Reading an antibody interface with a GCN5-related N-acetyltransferase

The target was a GCN5-related N-acetyltransferase from Lachnoclostridium: MNVRKAIIKDIDGIMKIIEEAKAFLKEQGIDQWQNGSPNNEIILNDIKKEQGYVFEENQEIIAYMALCYGEDESYHKVYDGEWQCPNSIYGTIHRTAISSSYRGKGIARRLFQAAEDLCVNQRMESIRIDTHPNNELMKHLIIREGYQPCGYILLQQDGTKRLVYEKKLI

The starting binder was an antibody Fv: VH: QVQLQESGPGLVKPSQTLSLTCSFSGFSLSNKRIAAGWIRQPSGKGLEWLAHIHAFDYIDYNPSLKSRLTISKDTSKNQVSLKITSVTAADTAVYFCARLSGDTDGFDSWGQGTLVTVSS VL: DIQMTQSTSSLSASVGDRVTITCRASQSIINYLNWYQQKPGKAVKLLIYWASNLQSGVPSRFSGSGSGTDYTLTISSLQQEDFATYFCQQGYHQLFTFGQGTKLEIK

This is the structural model for those sequences.
Amino acid sequence: MNVRKAIIKDIDGIMKIIEEAKAFLKEQGIDQWQNGSPNNEIILNDIKKEQGYVFEENQEIIAYMALCYGEDESYHKVYDGEWQCPNSIYGTIHRTAISSSYRGKGIARRLFQAAEDLCVNQRMESIRIDTHPNNELMKHLIIREGYQPCGYILLQQDGTKRLVYEKKLI
Amino acid sequence: QVQLQESGPGLVKPSQTLSLTCSFSGFSLSNKRIAAGWIRQPSGKGLEWLAHIHAFDYIDYNPSLKSRLTISKDTSKNQVSLKITSVTAADTAVYFCARLSGDTDGFDSWGQGTLVTVSS
Amino acid sequence: DIQMTQSTSSLSASVGDRVTITCRASQSIINYLNWYQQKPGKAVKLLIYWASNLQSGVPSRFSGSGSGTDYTLTISSLQQEDFATYFCQQGYHQLFTFGQGTKLEIK
Repeated sequence: MNVRKAIIKDIDGIMKIIEEAKAFLKEQGIDQWQNGSPNNEIILNDIKKEQGYVFEENQEIIAYMALCYGEDESYHKVYDGEWQCPNSIYGTIHRTAISSSYRGKGIARRLFQAAEDLCVNQRMESIRIDTHPNNELMKHLIIREGYQPCGYILLQQDGTKRLVYEKKLI
Repeated sequence: QVQLQESGPGLVKPSQTLSLTCSFSGFSLSNKRIAAGWIRQPSGKGLEWLAHIHAFDYIDYNPSLKSRLTISKDTSKNQVSLKITSVTAADTAVYFCARLSGDTDGFDSWGQGTLVTVSS
Repeated sequence: DIQMTQSTSSLSASVGDRVTITCRASQSIINYLNWYQQKPGKAVKLLIYWASNLQSGVPSRFSGSGSGTDYTLTISSLQQEDFATYFCQQGYHQLFTFGQGTKLEIK
């Protein structure tokens, strides 16, 4: 498996796995990504900002993430908890998706590993992620990767509740 | 080389508290991707997960037993302990300590188990 | 709760046989399934994780397959040391649950 920055020609491959992820969330009864987002415009913006990453196996895109360095406005106010490293310089994992053919095969672990390695290389002191409260699998995967629960946030876009997690890197 | 060893009382009277200790080597609970915990097996029966504890003191309990369970750790001694209150004959089992790993999403190393009998 | 069912409680076979053991989940667990081997007086051993990945040090005659709700453990050519009890376990939900076990006995 190879990890690299996404480029514009990757958009069709990325959107294929994004649509598979939307279908999977719907099957699990999770009301996340069911309002047309993420879409081509959002992914193109990730690519233009050099924040999009693709995971390749046998010349096929099998996973995607956005990795954002610096403050995230949605993470400003945390409820029922607090950040482990409130003053840290941090990276944030967004918009993770894994091809339906590669679920349950350890790709999530490798995605977290790559994100953490990239954050360390960029001298981030911690790494953060959020997930939908009803996404039981993602909640367990985040904990198993060594992230500490920090409470919840309300997304700026629509006020939707997300559980938030942080892992200290240094 | 990962090793886990259970230590327990052997015999416990009904209504008392059962206390178990797991001593381990070859890994540390300061590792954020590792947890340690307890699984039990009554004679001739299947395995029942009880609890596990992580490096940052995140604890998961089996909800059917949660009111009677307390798990704790001593990272400096490489130990994990379990207490079960108000025991009955239904708590008679072999108790295993096991390592939960983020690498497998499962229990990749187990102790040999210790038998605890609840009898008057 | 995700119930894990191993419909066969015991199975008789001879050395050299190909053996399959089945496990069914009450809902899809999307390959978050592990297989374990238990011998009397010995520590339980992880064989297979994520449905099909062979744990380090486990002989290649062991393999796992399946998806969704239905999973199998296969031993391609049974050896004397393989007579044991085999358990499946789901790692999808945080409340870990195990199958009842399948005891593999010498015929």

The site included target helix residues Arg109, Leu137, His140, Ile143 and Arg144, a loop from Arg103 to Gly106, and a stretch from Gly146 to Pro149 that runs into a strand. Binder residues are marked VH or VL and numbered sequentially along each chain; unmarked residues belong to the target. Nothing was measured: all structures and effects on binding were predicted by a model. Each mutant was built on and compared with the baseline, the best design up to that point.

Mutant 1 was VH R33Y + VH F56S + VL Y92R. VH Arg33 had formed a salt bridge with Glu145, VH Phe56 had covered Gly146 through Pro149, and VL Tyr92 had hydrogen-bonded to Gln28 while resting on Leu137. The predicted effect was negative. The model could not place the antibody reliably, and no single change could be blamed.

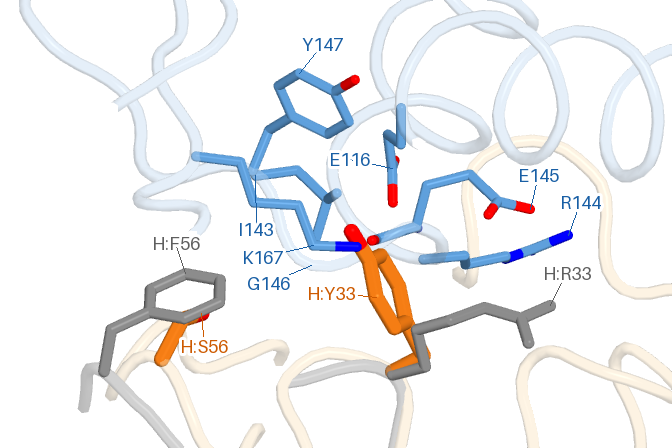
VH R33Y + VH F56S overlaid on the baseline pose, with old side chains gray, new ones orange, and target residues including Glu145 and Tyr147 blue. The close-ups each come from a single predicted structure, whose polar contacts are dashed; some don't hold up in repeat predictions, and the text doesn't count them.

Mutant 2, VL Y92K, replaced only the tyrosine beside Gln28 and Leu137. Its predicted effect was negative, and its binding geometry was uncertain. A flexible, charged lysine probably substituted poorly for a ring that offered both a nonpolar face and a hydroxyl.

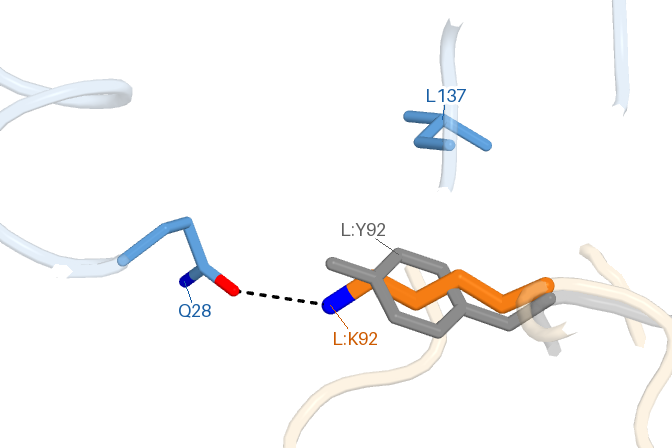
VL Y92K with target Gln28 and Leu137.

Mutant 3 combined VH K32L + VH F56M + VH G102W. VH Lys32 had touched Lys167 and hydrogen-bonded to the Lys168 backbone, VH Phe56 had lain along Gly146 through Pro149, and VH Gly102 had grazed Arg109 and Arg144. Together the changes had a negative predicted effect. No dependable structure emerged to distinguish lost contacts from crowding by the tryptophan.

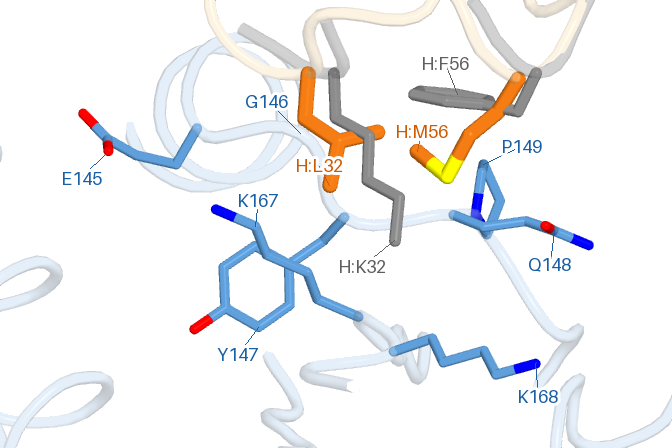
VH F56M + VH K32L overlaid on the baseline pose, near target Tyr147, Gln148, Lys167 and Lys168.

Mutant 4, VL Q94L, changed a glutamine that leaned on His140 and hydrogen-bonded to it through its own backbone. The prediction was negative, with no trustworthy pose. Leucine retains the backbone groups, so that bond alone did not explain the result.

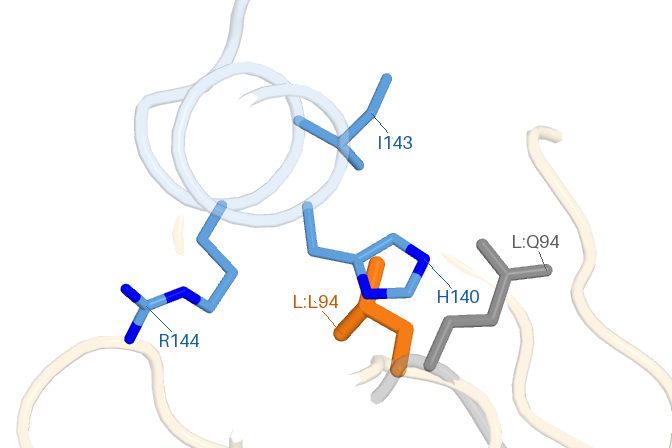
VL Q94L with target His140, Ile143 and Arg144.

In mutant 5, VH D103Q replaced the aspartate that formed a salt bridge with Arg109. The model predicted a negative effect and left the complex unresolved. Removing a negative charge plausibly mattered here, especially with the positive VH Arg33 also close to Arg109.

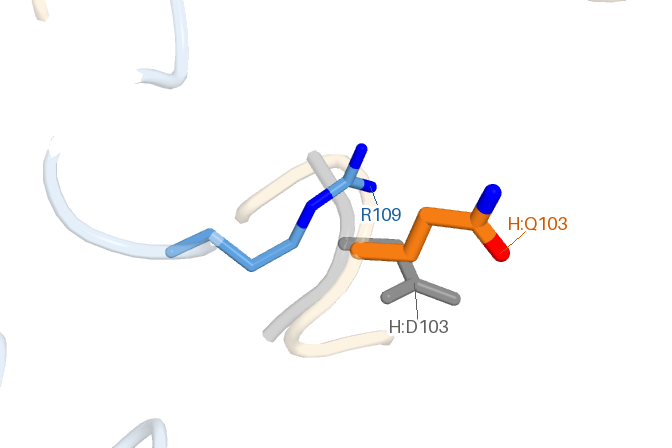
VH D103Q overlaid on the baseline pose beside target Arg109.

Mutant 6, VL H93G, changed a histidine that only brushed Glu136, His140 and Arg144. The predicted effect was strongly positive, and this became the baseline. The glycine made only glancing contact with His140 and Arg144, while VH Phe56 lost its contact with Gly146, so the contacts did not explain the gain. Glycine may have relieved crowding or let the loop settle differently.

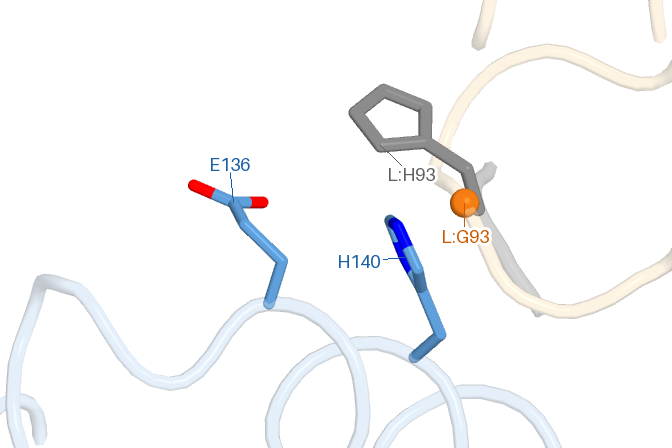
VL H93G with target Glu136 and His140.

Mutant 7 was VL Y32I + VL W50N + VL G91N. VL Tyr32 had sat against Gly104, Leu137 and Leu141, VL Trp50 had covered Lys105 and Gly106, and the VL Gly91 backbone had hydrogen-bonded to Arg144. The predicted effect was strongly negative. No reliable arrangement was found, although giving up broad aromatic surfaces was a likely cost.

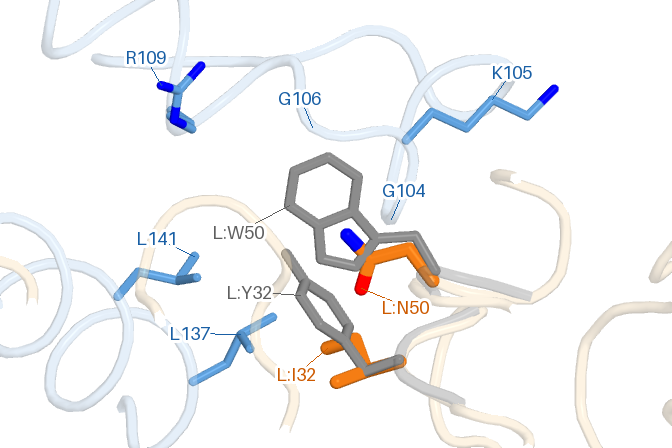
VL Y32I + VL W50N overlaid on the baseline pose, near target Gly104, Lys105, Leu137 and Leu141.

Mutant 8 carried VL Y32N alone, at the tyrosine touching Gly104, Leu137 and Leu141. A strongly negative effect was predicted, and the antibody's placement was again uncertain. Asparagine was probably too short and polar to cover the leucines as the ring had.

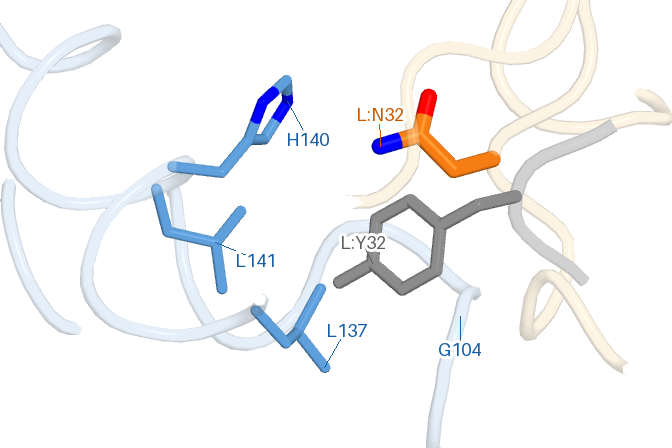
VL Y32N with target Gly104, Leu137, His140 and Leu141.

Mutant 9, VH F56Q, replaced a phenylalanine that by then packed only against Gln148. The predicted effect was positive, and the change was carried forward. The glutamine hydrogen-bonded to the backbones of Ile143 and Tyr147 and touched Gly146, while VH His54 gained contact with Arg144. Exposed backbone offers polar groups that phenylalanine cannot satisfy, which likely favored the amide.

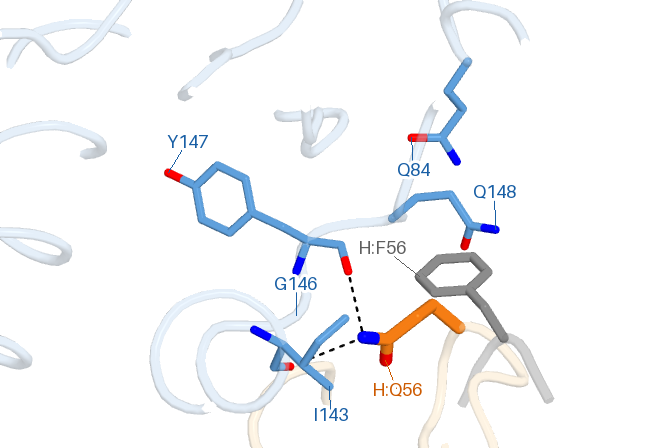
VH F56Q with target Ile143, Gly146, Tyr147 and Gln148.

Mutant 10 combined VH H54Y + VH Q56F + VL F96E. VH His54 had rested on Ile143 and Arg144, VH Gln56 had made the backbone bonds just described, and VL Phe96 no longer had a consistent target contact. With a positive predicted effect, the set became the baseline. VH Tyr54 kept the packing and added a hydrogen bond to Arg144, VL Glu96 formed a salt bridge with that arginine, and VH Phe56 lay against Gly146, Tyr147 and Gln148. The gains around Arg144 may have outweighed the loss of the glutamine's bonds; a favorable combination need not mean that every change helped.

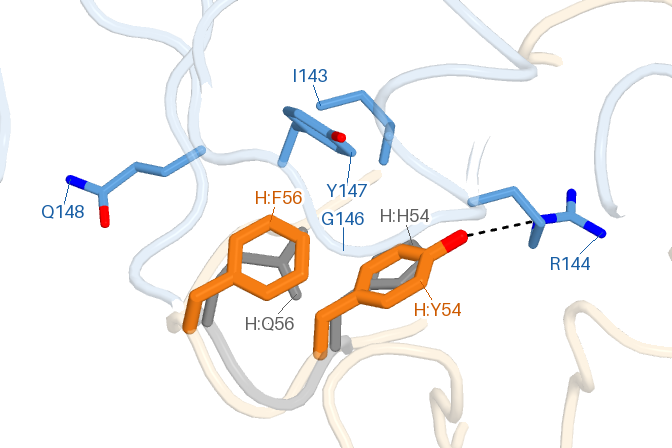
VH Q56F + VH H54Y with target Ile143, Arg144, Tyr147 and Gln148.

Mutant 11, VH F56V, exchanged the ring lying on Gly146, Tyr147 and Gln148 for valine. Here the predicted effect was negative. Valine reached only Gln148, suggesting that a short, nonpolar side chain could neither span this stretch nor bond to its backbone.

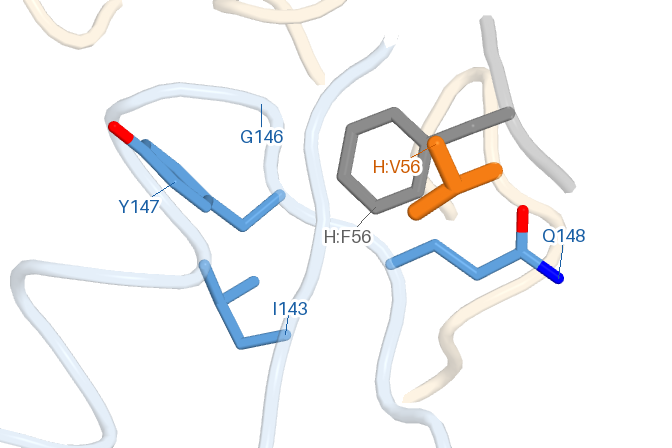
VH F56V with target Ile143, Gly146, Tyr147 and Gln148.

Mutant 12 was VH F56Y + VL G91D + VL G93T. VH Phe56 had covered Gly146 through Gln148, and both VL glycines by then hydrogen-bonded to His140 through their backbones. The predicted effect was positive, so all three changes entered the baseline. VH Tyr56 combined the ring's packing with hydrogen bonds to the Ile143 and Tyr147 backbones. VL Asp91 kept its backbone bond, added packing and hydrogen bonding with His140, and formed a salt bridge with Arg144. VL Thr93 preserved its backbone bond, showing that this did not require glycine, and the VH Gly102 backbone gained a bond to Arg109. The tyrosine and aspartate seemed the likeliest contributors, though neither was tested alone.

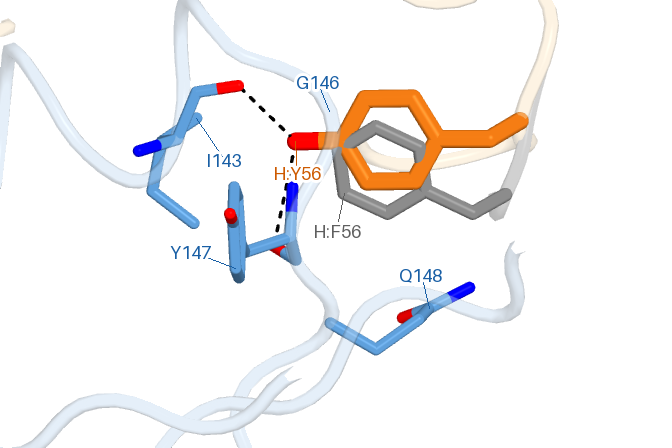
VH F56Y with target Ile143, Gly146, Tyr147 and Gln148.

Mutant 13 joined VH Y58N + VL N31V + VL W50L. VH Tyr58 had contacted Ile143 and Pro149, VL Asn31 had bonded to the Arg103 backbone and touched Gly104, and VL Trp50 had covered Lys105, Gly106 and Arg109. The prediction was strongly negative. VH Asn58 retained only Pro149, VL Val31 scarcely reached the target, and VL Leu50 met Gly104 instead. VH Tyr54 lost its bond to Arg144, and VH Tyr56 lost its bond to Ile143 and its packing on Gly146. New bonds from VH Tyr56 to Gln84 and VL Asn53 to the Gly104 backbone apparently could not compensate.

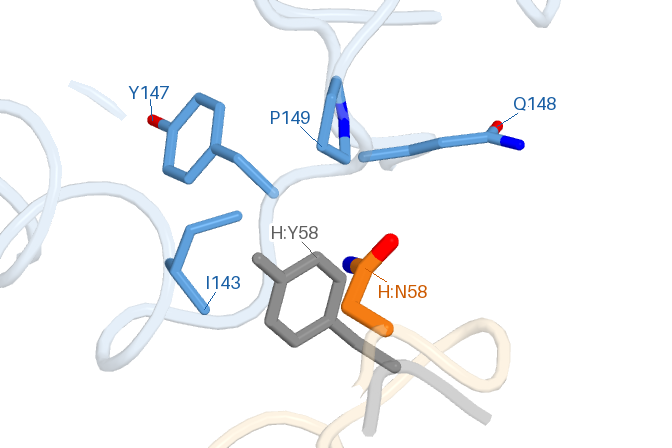
VH Y58N with target Ile143, Tyr147, Gln148 and Pro149.

Mutant 14 was VL Y32S + VL D91Y + VL Y92E. VL Tyr32 had touched Gly104, Leu137 and Leu141, VL Asp91 had engaged His140 and Arg144, and VL Tyr92 had met Gln28 and Leu137. The predicted effect was strongly negative, with no credible model of the complex. Stripping the rings from Leu137 while removing a charge partner of Arg144 offered a plausible explanation.

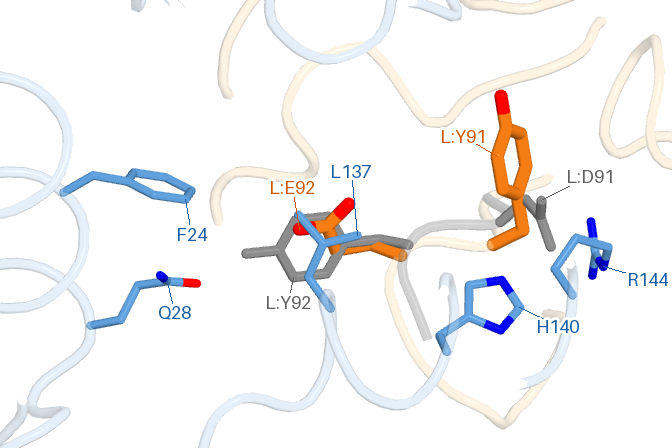
VL Y92E + VL D91Y overlaid on the baseline pose, near target Gln28, Leu137, His140 and Arg144.

Mutant 15 isolated VL Y32S, at the ring against Gly104, Leu137 and Leu141. On its own, this change had a strongly negative predicted effect. Serine merely skimmed Leu137. VL Asn31 also lost its bond to Arg103, and packing disappeared between VL Gln94 and His140 and between VH Arg33 and Arg109. Taken with the asparagine mutant, this suggested that the ring both covered a nonpolar patch and steadied the wider interface.

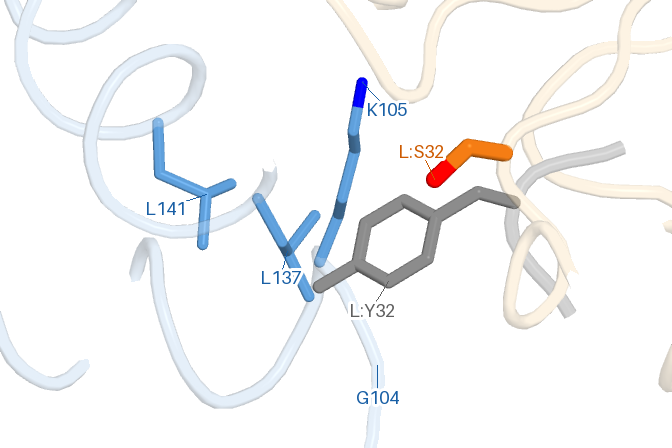
VL Y32S with target Gly104, Lys105, Leu137 and Leu141.

Mutant 16 combined VH Y56L + VL I30G + VL T93S. VH Tyr56 had bonded to Ile143 and Tyr147 and covered Gly146 through Gln148, VL Ile30 had rested on Phe24 and Arg103, and the VL Thr93 backbone had bonded to His140. The model predicted a strongly negative effect. All the replacements made only faint contact, VH Lys32 stopped packing against Lys167, and VH Gly102 lost its bond to Arg109. The smaller side chains probably loosened several parts of the interface at once.

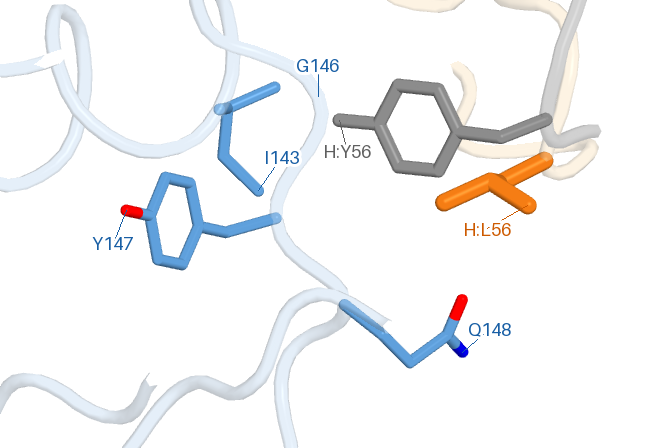
VH Y56L with target Ile143, Gly146, Tyr147 and Gln148.

The best design was mutant 12, which ranked far above the start in the predictions and differed from it by VH H54Y + VH F56Y + VL G91D + VL H93T + VL F96E.

Its sequence was: VH: QVQLQESGPGLVKPSQTLSLTCSFSGFSLSNKRIAAGWIRQPSGKGLEWLAHIYAYDYIDYNPSLKSRLTISKDTSKNQVSLKITSVTAADTAVYFCARLSGDTDGFDSWGQGTLVTVSS VL: DIQMTQSTSSLSASVGDRVTITCRASQSIINYLNWYQQKPGKAVKLLIYWASNLQSGVPSRFSGSGSGTDYTLTISSLQQEDFATYFCQQDYTQLETFGQGTKLEIK

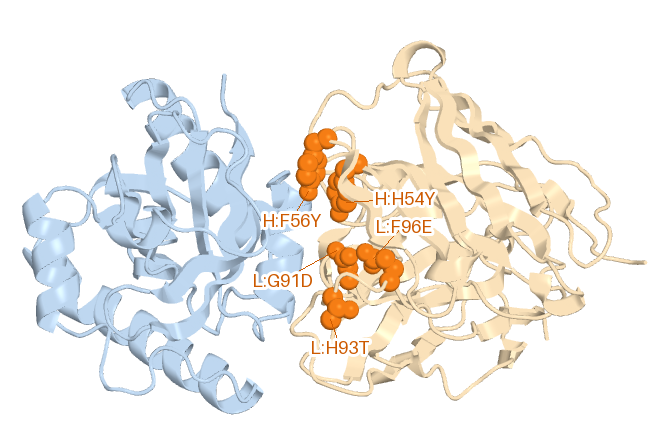
The whole final complex, with the target pale blue, the binder pale orange, and side chains that differ from the start as orange spheres.

The predictions favored a binder that surrounded Arg144 with acidic and hydrogen-bonding partners: VH Asp105, VL Asp91, VL Glu96 and VH Tyr54. At VH 56 they favored a side chain long and polar enough to bond to the target backbone, with tyrosine also supplying a ring for packing. Single changes supported keeping aromatic VL Tyr32 over Leu137 and Leu141 most strongly, along with VL Tyr92, VL Gln94 and VH Asp103, although that aspartate ended up bonding to Arg109 through its backbone. Support for the bulky VL Ile30, VL Trp50 and VH Tyr58 came only from combined changes. The choices to avoid were small polar residues at VL 32, lysine at VL 92, a short nonpolar residue at VH 56, and histidine at VL 93, where the higher-ranked baselines carried glycine or threonine.